# Substitutions in a minibinder against pyridoxamine 5'-phosphate oxidase

The starting design was a 68-residue, three-helix minibinder modelled against pyridoxamine 5'-phosphate oxidase from Micrococcaceae.

Target sequence: MTRRSNGPPPTIHAEEASGGSAPSAGLPAIPDQDNPVIELTEDECWDLLIGTMLGRLAVSVADKPELYPVNFLAHDRRILIRTMQGTKLVSMAINNKVALEADGRSLHSVWSVVVKGTARELITEAEITTAEQLSLRPWTASVKTTYVEIAPSQIRGRRIALADEFKLER

Starting binder sequence: DEEIKKRLKLLIENFKENMEVGMEPPDELVEQNKQWYEEFLKYNPDADEEIKKYIKELIELFEKYLSQ

A model of the two together, with the target as the first chain:
Amino acid sequence: MTRRSNGPPPTIHAEEASGGSAPSAGLPAIPDQDNPVIELTEDECWDLLIGTMLGRLAVSVADKPELYPVNFLAHDRRILIRTMQGTKLVSMAINNKVALEADGRSLHSVWSVVVKGTARELITEAEITTAEQLSLRPWTASVKTTYVEIAPSQIRGRRIALADEFKLER
Amino acid sequence: DEEIKKRLKLLIENFKENMEVGMEPPDELVEQNKQWYEEFLKYNPDADEEIKKYIKELIELFEKYLSQ
């Protein structure tokens, strides 16, 4: 029984408050006029990713785009993905260009960061040991785990003030 | 070690904020993280006490989220 598929986006309260956005009828101006889209620096993007563990991985499998929810860890300006579904990530060996998107939200803004780069499976003992330490993986070998690292070629992010989103994404 | 503790604290703070503003990460990803942290506690009883404390706090947050 899943009762959590219904979470309202926080923008609902603003849309509710605005009702239909301010036409020129004297309603208070919707904050979207004051709400800049801010490009994030690379440092800001990495800082956001360090405190984030959930994202979406876009890959190309036989020229078809695929999108997977993933758990990741940002470290040393690289992305580490731990998976027990090695089959999905083996597909990357044919086309290793990937994108990872993560986003977050505060009371006043939403941010989104996209990392584009090249994925590779970690195969040396030293790399795997490091990945296990970073991910707090127990040293016992009870489940086969695949670690994939994304070496970034581009990172871009934006922060968007939520008040502007309230007029409705309409 | 201090980097790990800092990261765990950030994860706790950000997850709490996401819950307050109604973000809905996929249940399967939250469950997967919860299981990983539970395995860590099971197999590393001698780990740093502060790290274990933060991990237990994360597990509690995940359980609260998943039970909604």
């Amino acid at each position: 029984m899943t009762r959590r598929s219904n979470g309202p986006p926080p923008t609902i309260h603003a849309e509710e408050a605005s009702g239909g956005s301010a036409p020129s009828a004297g309603l208070p101006a919707i904050p979207d006029q004051d709400n800049p889209v801010i490009e994030l620096t690379e440092d800001e993007c990495w800082d956001l990713l360090i405190g984030t563990m959930l994202g979406r991985l876009a890959v190309s499998v036989a020229d078809k785009p695929e999108l997977y929810p993933v758990n990741f860890l940002a470290h040393d300006r690289r992305i580490l993905i731990r998976t027990m579904q090695g089959t999905k990530l083996v597909s990357m060996a044919i086309n290793n260009k990937v994108a990872l998107e993560a986003d977050g939200r505060s009371l006043h803004s939403v941010w989104s960061v996209v990392v584009k780069g090249t994925a590779r499976e970690l195969i040396t003992e030293a790399e795997i040991t490091t990945a296990e330490q970073l991910s707090l993986r127990p040293w016992t070998a009870s489940v086969k785990t695949t670690y994939v690292e994304i070496a970034p070629s581009q990172i871009r992010g934006r922060r968007i003030a939520l008040a502007d989103e309230f007029k409705l994404e309409r | 070690d201090e980097e790990i503790k800092k990261r765990l604290k950030l994860l706790i703070e950000n997850f709490k904020e996401n819950m307050e503003v109604g973000m809905e990460p996929p249940d399967e990803l939250v469950e997967q993280n919860k299981q990983w942290y539970e395995e860590f506690l099971k197999y590393n009883p001698d780990a740093d006490e502060e790290i274990k404390k933060y991990i237990k706090e994360l597990i509690e947050l995940f359980e609260k989220y998943l039970s909604q």

Binder helix 1 lay across target G51 to M53, reaching target H75 and L136 at one end and target R105 and S106 at the other. The following loop met target L54. Helix 2 ran from target P69 to N71 past target R82 to the loop bearing target L136 and P138, while helix 3 touched target M53 through F62. Residues not labelled as the target's belong to the binder.

All structures were computed, and each effect on binding was judged from a prediction model's assessment of the interface, not measured. Each step modified the best design so far and was compared with it; substitutions were retained only where stated.

## Helix 1 and the periphery

The first step combined R7W, L10Q, L11V and E17A, and predicted affinity was far lower. R7 had rested against target L73, L11 against target G51 to M53, and E17 against target S106. The variant could not be placed reliably, and no single substitution could be blamed.

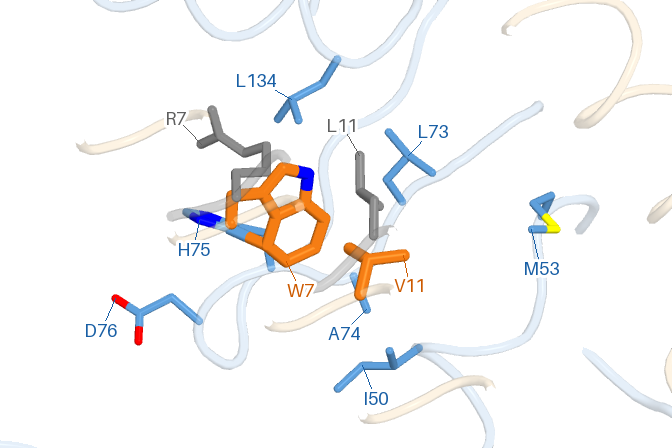
R7W and L11V near target I50, M53 and L73, with old side chains in gray, new ones in orange and target residues in blue. These views use one predicted model apiece and draw its polar contacts as dashes; the text goes by what most predictions agree on, which may be fewer bonds.

Together, E24Q, E28K, L58K and S67A were predicted to be very harmful. Only L58 had reached the target consistently, grazing its M53, so the old contacts did not explain why the binding mode became uncertain.

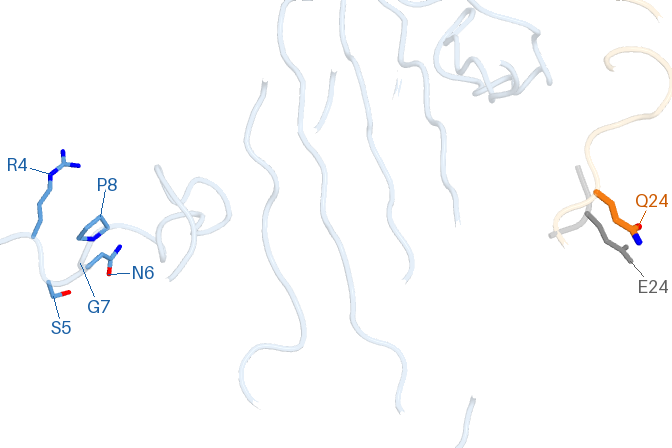
E24Q with target residues R4 to P8.

L10K left predicted affinity about the same. Leucine had skimmed target I50 and G51, whereas lysine settled against target G51, and F15 gained contact with target M53. This position appeared to tolerate a charged side chain.

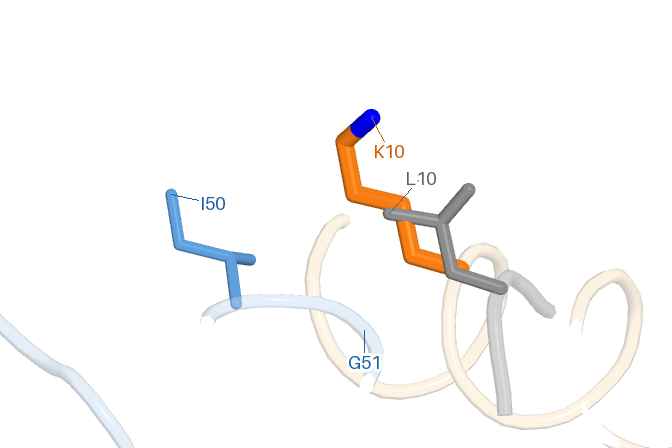
L10K beside target I50 and G51.

## Helix 2, target R82 and the target L136 loop

With N33E, predicted affinity was higher, and the substitution was carried forward. Glutamate preserved the asparagine's contact with target M53 and hydrogen bond to target N71, and added a salt bridge with target R82. Its extra length and negative charge probably let it serve both polar partners. Nearby, W36 gained hydrogen bonds to the backbone of target S135 and L136, while Q32 lost its bond to target N71.

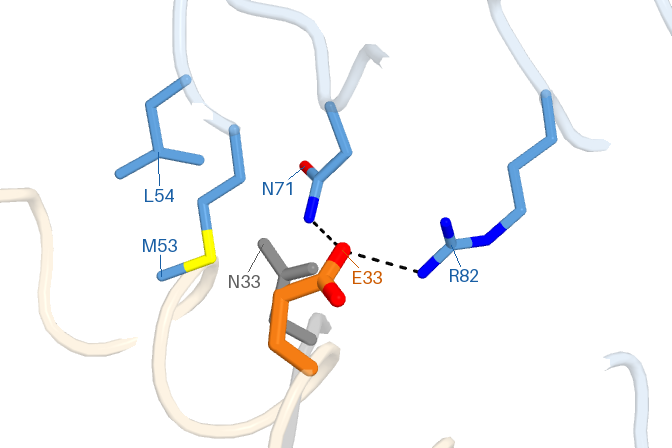
N33E among target M53, N71 and R82.

The pair L8I and N44F was predicted to be harmless but brought no gain. Isoleucine maintained the contact with target L136, and phenylalanine lay against target P138, which asparagine had only brushed. Loss of the W36 hydrogen bonds to the target backbone may have offset that added packing.

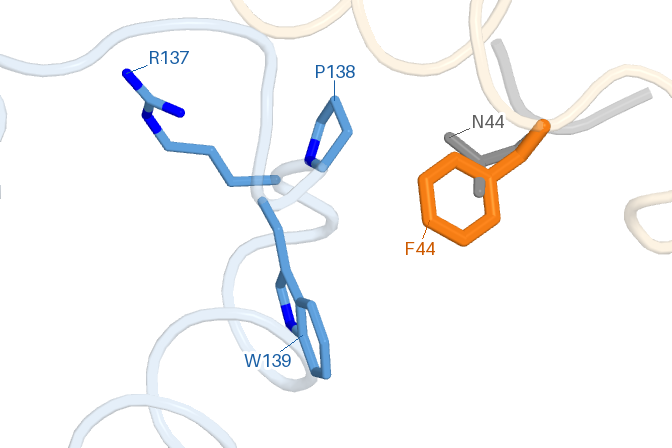
N44F near target R137, P138 and W139.

The next step introduced L8F, E33Q, F40Y and F62Y, which lowered predicted affinity. Neutral glutamine reduced the salt bridge with target R82 to a hydrogen bond and no longer bonded to target N71. Y62 largely withdrew from target M53, whereas positions 8 and 40 still met target L136. The changes at 33 and 62 were plausible causes, though neither was isolated.

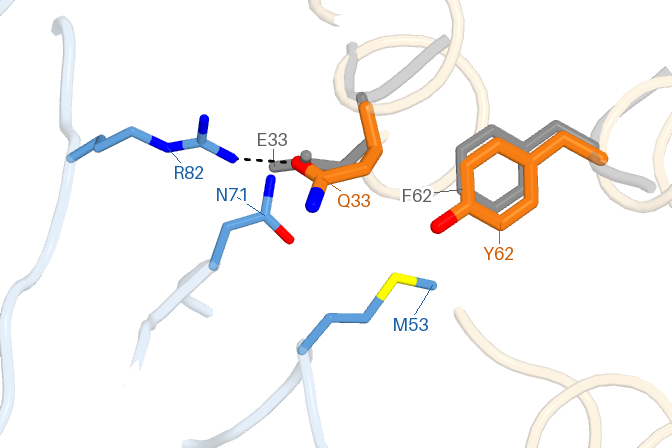
E33Q and F62Y with target M53, N71 and R82.

Combining L8F with F40M gave a far lower predicted affinity. Both original side chains had pressed against target L136, and the variant had no dependable placement from which to read new contacts.

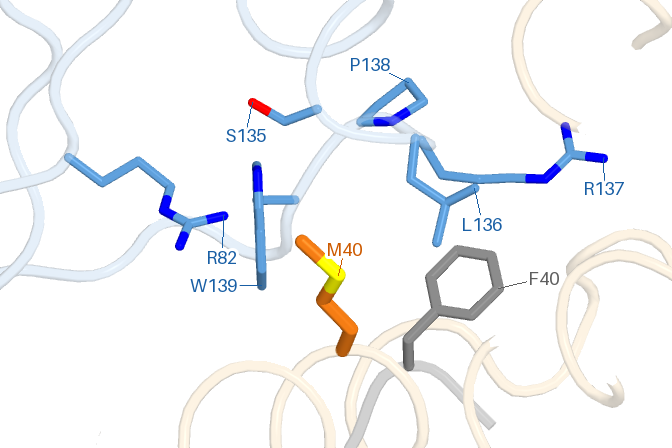
F40M with target R82 and the target loop from S135 to W139.

F40M alone was predicted to be very harmful, again leaving the binding mode unresolved. It was therefore sufficient for a loss like the preceding one. Flexible methionine, although hydrophobic, probably could not replace the broad, rigid ring against target L136.

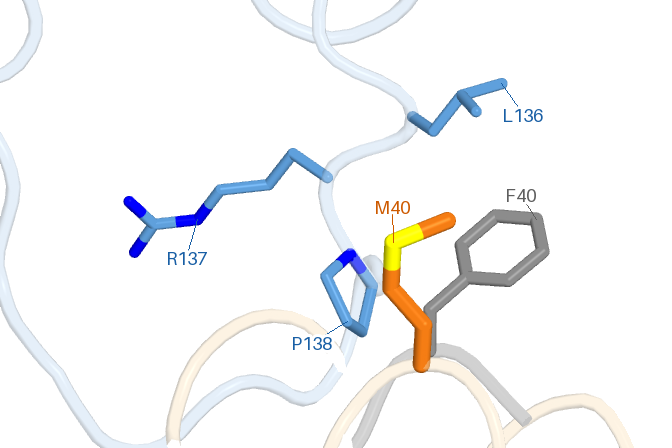
F40M beside target L136, R137 and P138.

After R7D and W36K, predicted affinity was much lower and the binder's position was uncertain. R7 had contacted target I50 and L73 and donated a hydrogen bond to the backbone of target L134, a role unsuited to short, acidic aspartate. W36 had lain against target R82 and L136 to P138, where lysine might be repelled by the two arginines. Either change could have been responsible.

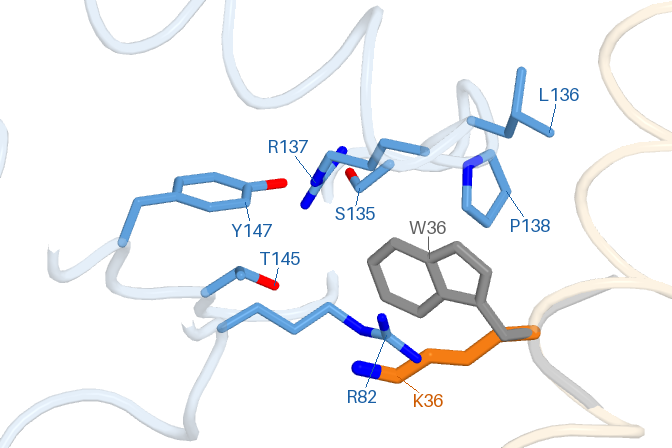
W36K, overlaid on the earlier design's pose, near target R82 and S135 to P138.

The set L11M, F15T, E39F and F40V was predicted to be strongly harmful and yielded no reliable complex. It altered two patches at once: L11 and F15 had covered target M53, while E39 and F40 had met target P138 and L136, respectively. Removing the F40 ring echoed F40M, but its share could not be separated.

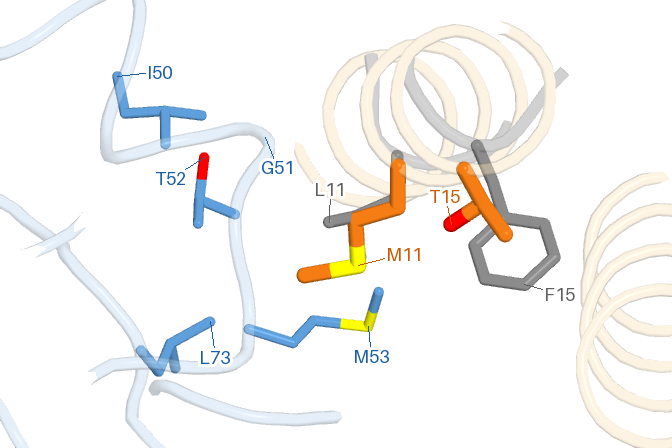
L11M and F15T near target I50 to M53 and L73.

## The connecting loop and the surface around target I50 to L54

P25L was predicted to be helpful and joined the best design so far. Both proline and leucine contacted target L54, but the larger leucine may have fitted this hydrophobic strand residue better or relaxed the binder loop. Elsewhere, Y43 gained contact with target P138, and W36 exchanged its hydrogen bonds to the target backbone for contact with target N71.

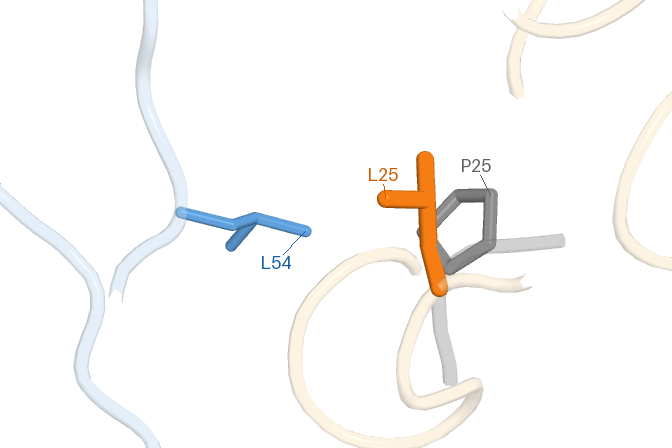
P25L beside target L54.

R7I with F40Y sharply lowered predicted affinity. Isoleucine could not reproduce the arginine's hydrogen bond to the backbone of target L134 and only grazed target I50, L73 and H75. Tyrosine still met target L136 and also reached target P138. The contacts pointed toward position 7, without excluding a cost from the new hydroxyl.

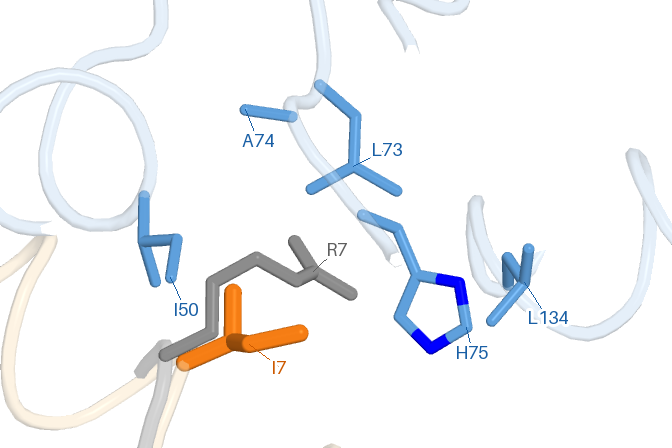
R7I among target I50, L73, H75 and L134.

For E3L and N14I together, predicted affinity was far lower. Their nonpolar side chains gave up hydrogen bonds to target H75 and the backbone of target G51, respectively, although I14 still touched that glycine. L29 also lost its backbone hydrogen bond to target N71, suggesting a disturbance beyond helix 1.

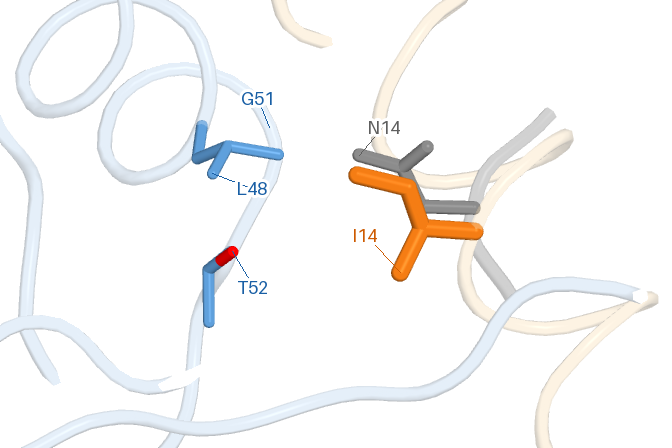
N14I near target L48, G51 and T52.

The single substitution V30Y was predicted to be harmful. Valine had scarcely reached target L54, whereas tyrosine lay against target M53. F15 lost its own contact with that methionine, and L29 its backbone bond to target N71, so the bulky ring may have displaced more useful interactions.

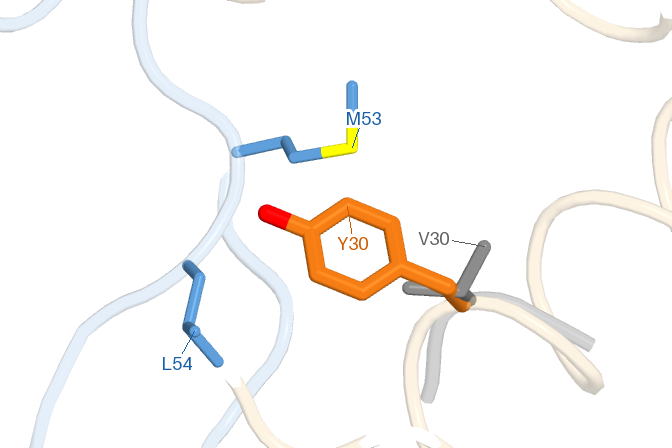
V30Y beside target M53 and L54.

F15M and M23I jointly reduced predicted affinity. Position 15 kept only a marginal contact with target M53, and position 23 drew back from target D103 to R105. Both replacements were hydrophobic, which suggested that shape and reach mattered at one or both sites.

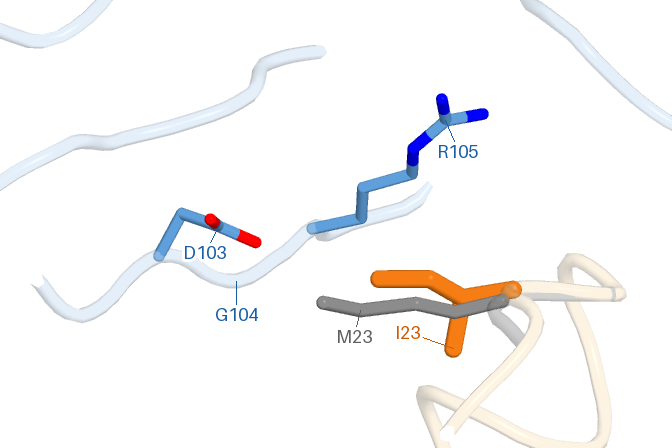
M23I with target D103, G104 and R105.

L10K paired with L11Q raised predicted affinity, and both were retained. K10 sat loosely near target D47, I50 and G51, where leucine had rested on target I50. Q11 kept the contacts with target G51 and M53 but not T52. Among other shifts, N18 gained a hydrogen bond to the backbone of target R105. The earlier neutral result for L10K hinted that glutamine mattered, perhaps by suiting the polar backbone nearby, but that comparison came from a different design.

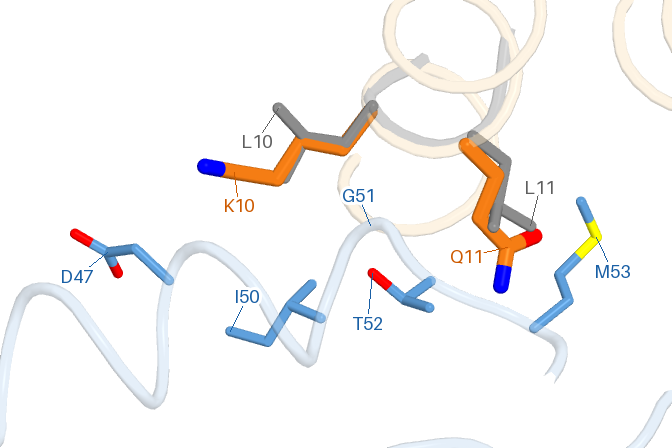
L10K and L11Q near target D47 and I50 to M53.

## The flanks at target D47, R56 and L73

A step comprising K6Y, P26Y, N44T and K64E was predicted to be helpful, and all four were carried forward. Unlike the disengaged lysine, Y6 lay against target I50 and hydrogen-bonded to target D47. Y26 contacted target P69, which proline had only skimmed, and both leaned on and hydrogen-bonded to target R56. K10 also formed a salt bridge with target D47. T44 remained marginal and E64 made no consistent contact, so the tyrosines, each offering a ring and a hydroxyl, were the likeliest contributors, though neither was tested alone.

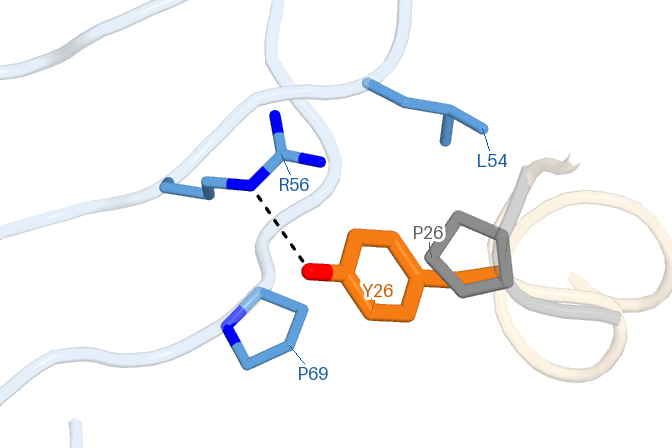
P26Y among target L54, R56 and P69.

With K9R and M19I, predicted affinity was essentially unchanged. Neither position engaged the target before or after. The N18 bond to target R105 and the V21 contact with target L107 disappeared without evident cost.

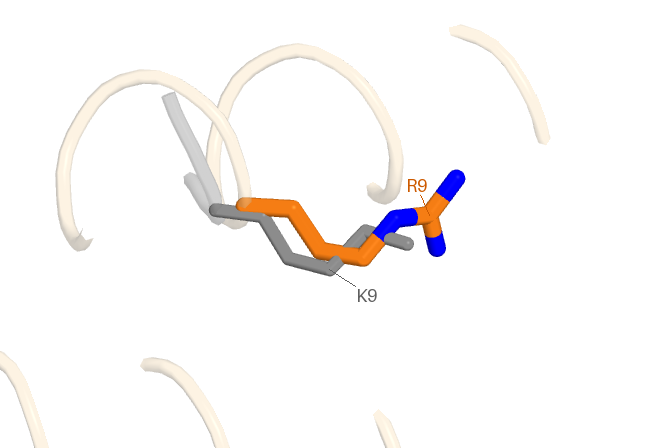
K9R, with no target residue close enough to be drawn.

R7I on its own gave a lower predicted affinity. Isoleucine kept the contact with target L73 but lost target I50 and the hydrogen bond to the backbone of target L134. The bonds from Y6 and K10 to target D47 also vanished. Arginine probably suited this site because its long stem covered hydrophobic surface while its tip reached a backbone carbonyl.

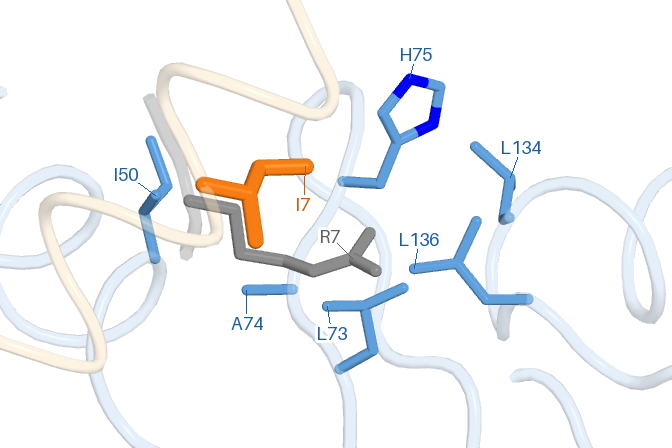
R7I with target I50, L73, L134 and L136.

## The interface as a whole

The best design overall carried K6Y, L10K, L11Q, P25L, P26Y, N33E, N44T and K64E. Its predicted affinity was far higher than that of the starting design, and its interface was modelled with confidence.

Final binder sequence: DEEIKYRLKKQIENFKENMEVGMELYDELVEQEKQWYEEFLKYTPDADEEIKKYIKELIELFEEYLSQ

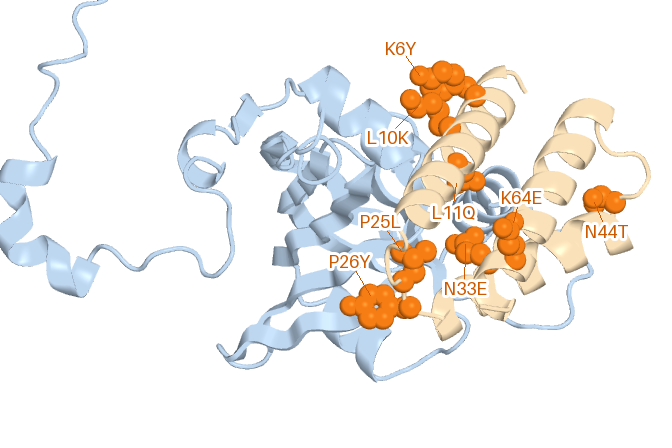
The whole final complex, with the target in pale blue, the binder in pale orange and side chains that differ from the start as orange spheres.

From single substitutions, the predictions favored glutamate at 33 to link target N71 and R82, leucine at 25 against target L54, phenylalanine at 40 against target L136, and arginine at 7 to span target I50, L73 and the L134 backbone.

Combined substitutions gave less direct support to tyrosines at 6 and 26 facing target D47 and R56, lysine at 10 near target D47, glutamine at 11 and asparagine at 14 beside target G51, and tryptophan at 36 next to target R82. L29, never varied, supplied hydrophobic packing and a backbone hydrogen bond along target P69 to N71.

The predictions disfavored methionine at 40, isoleucine at 7 and a bulky tyrosine at 30. They also went against combinations that neutralized E33, removed the hydrogen bonds of E3 and N14, or loosened the packing of F15 and M23. Overall, they favored closely fitted hydrophobic contacts together with polar groups long enough to reach the target's charged side chains and exposed backbone.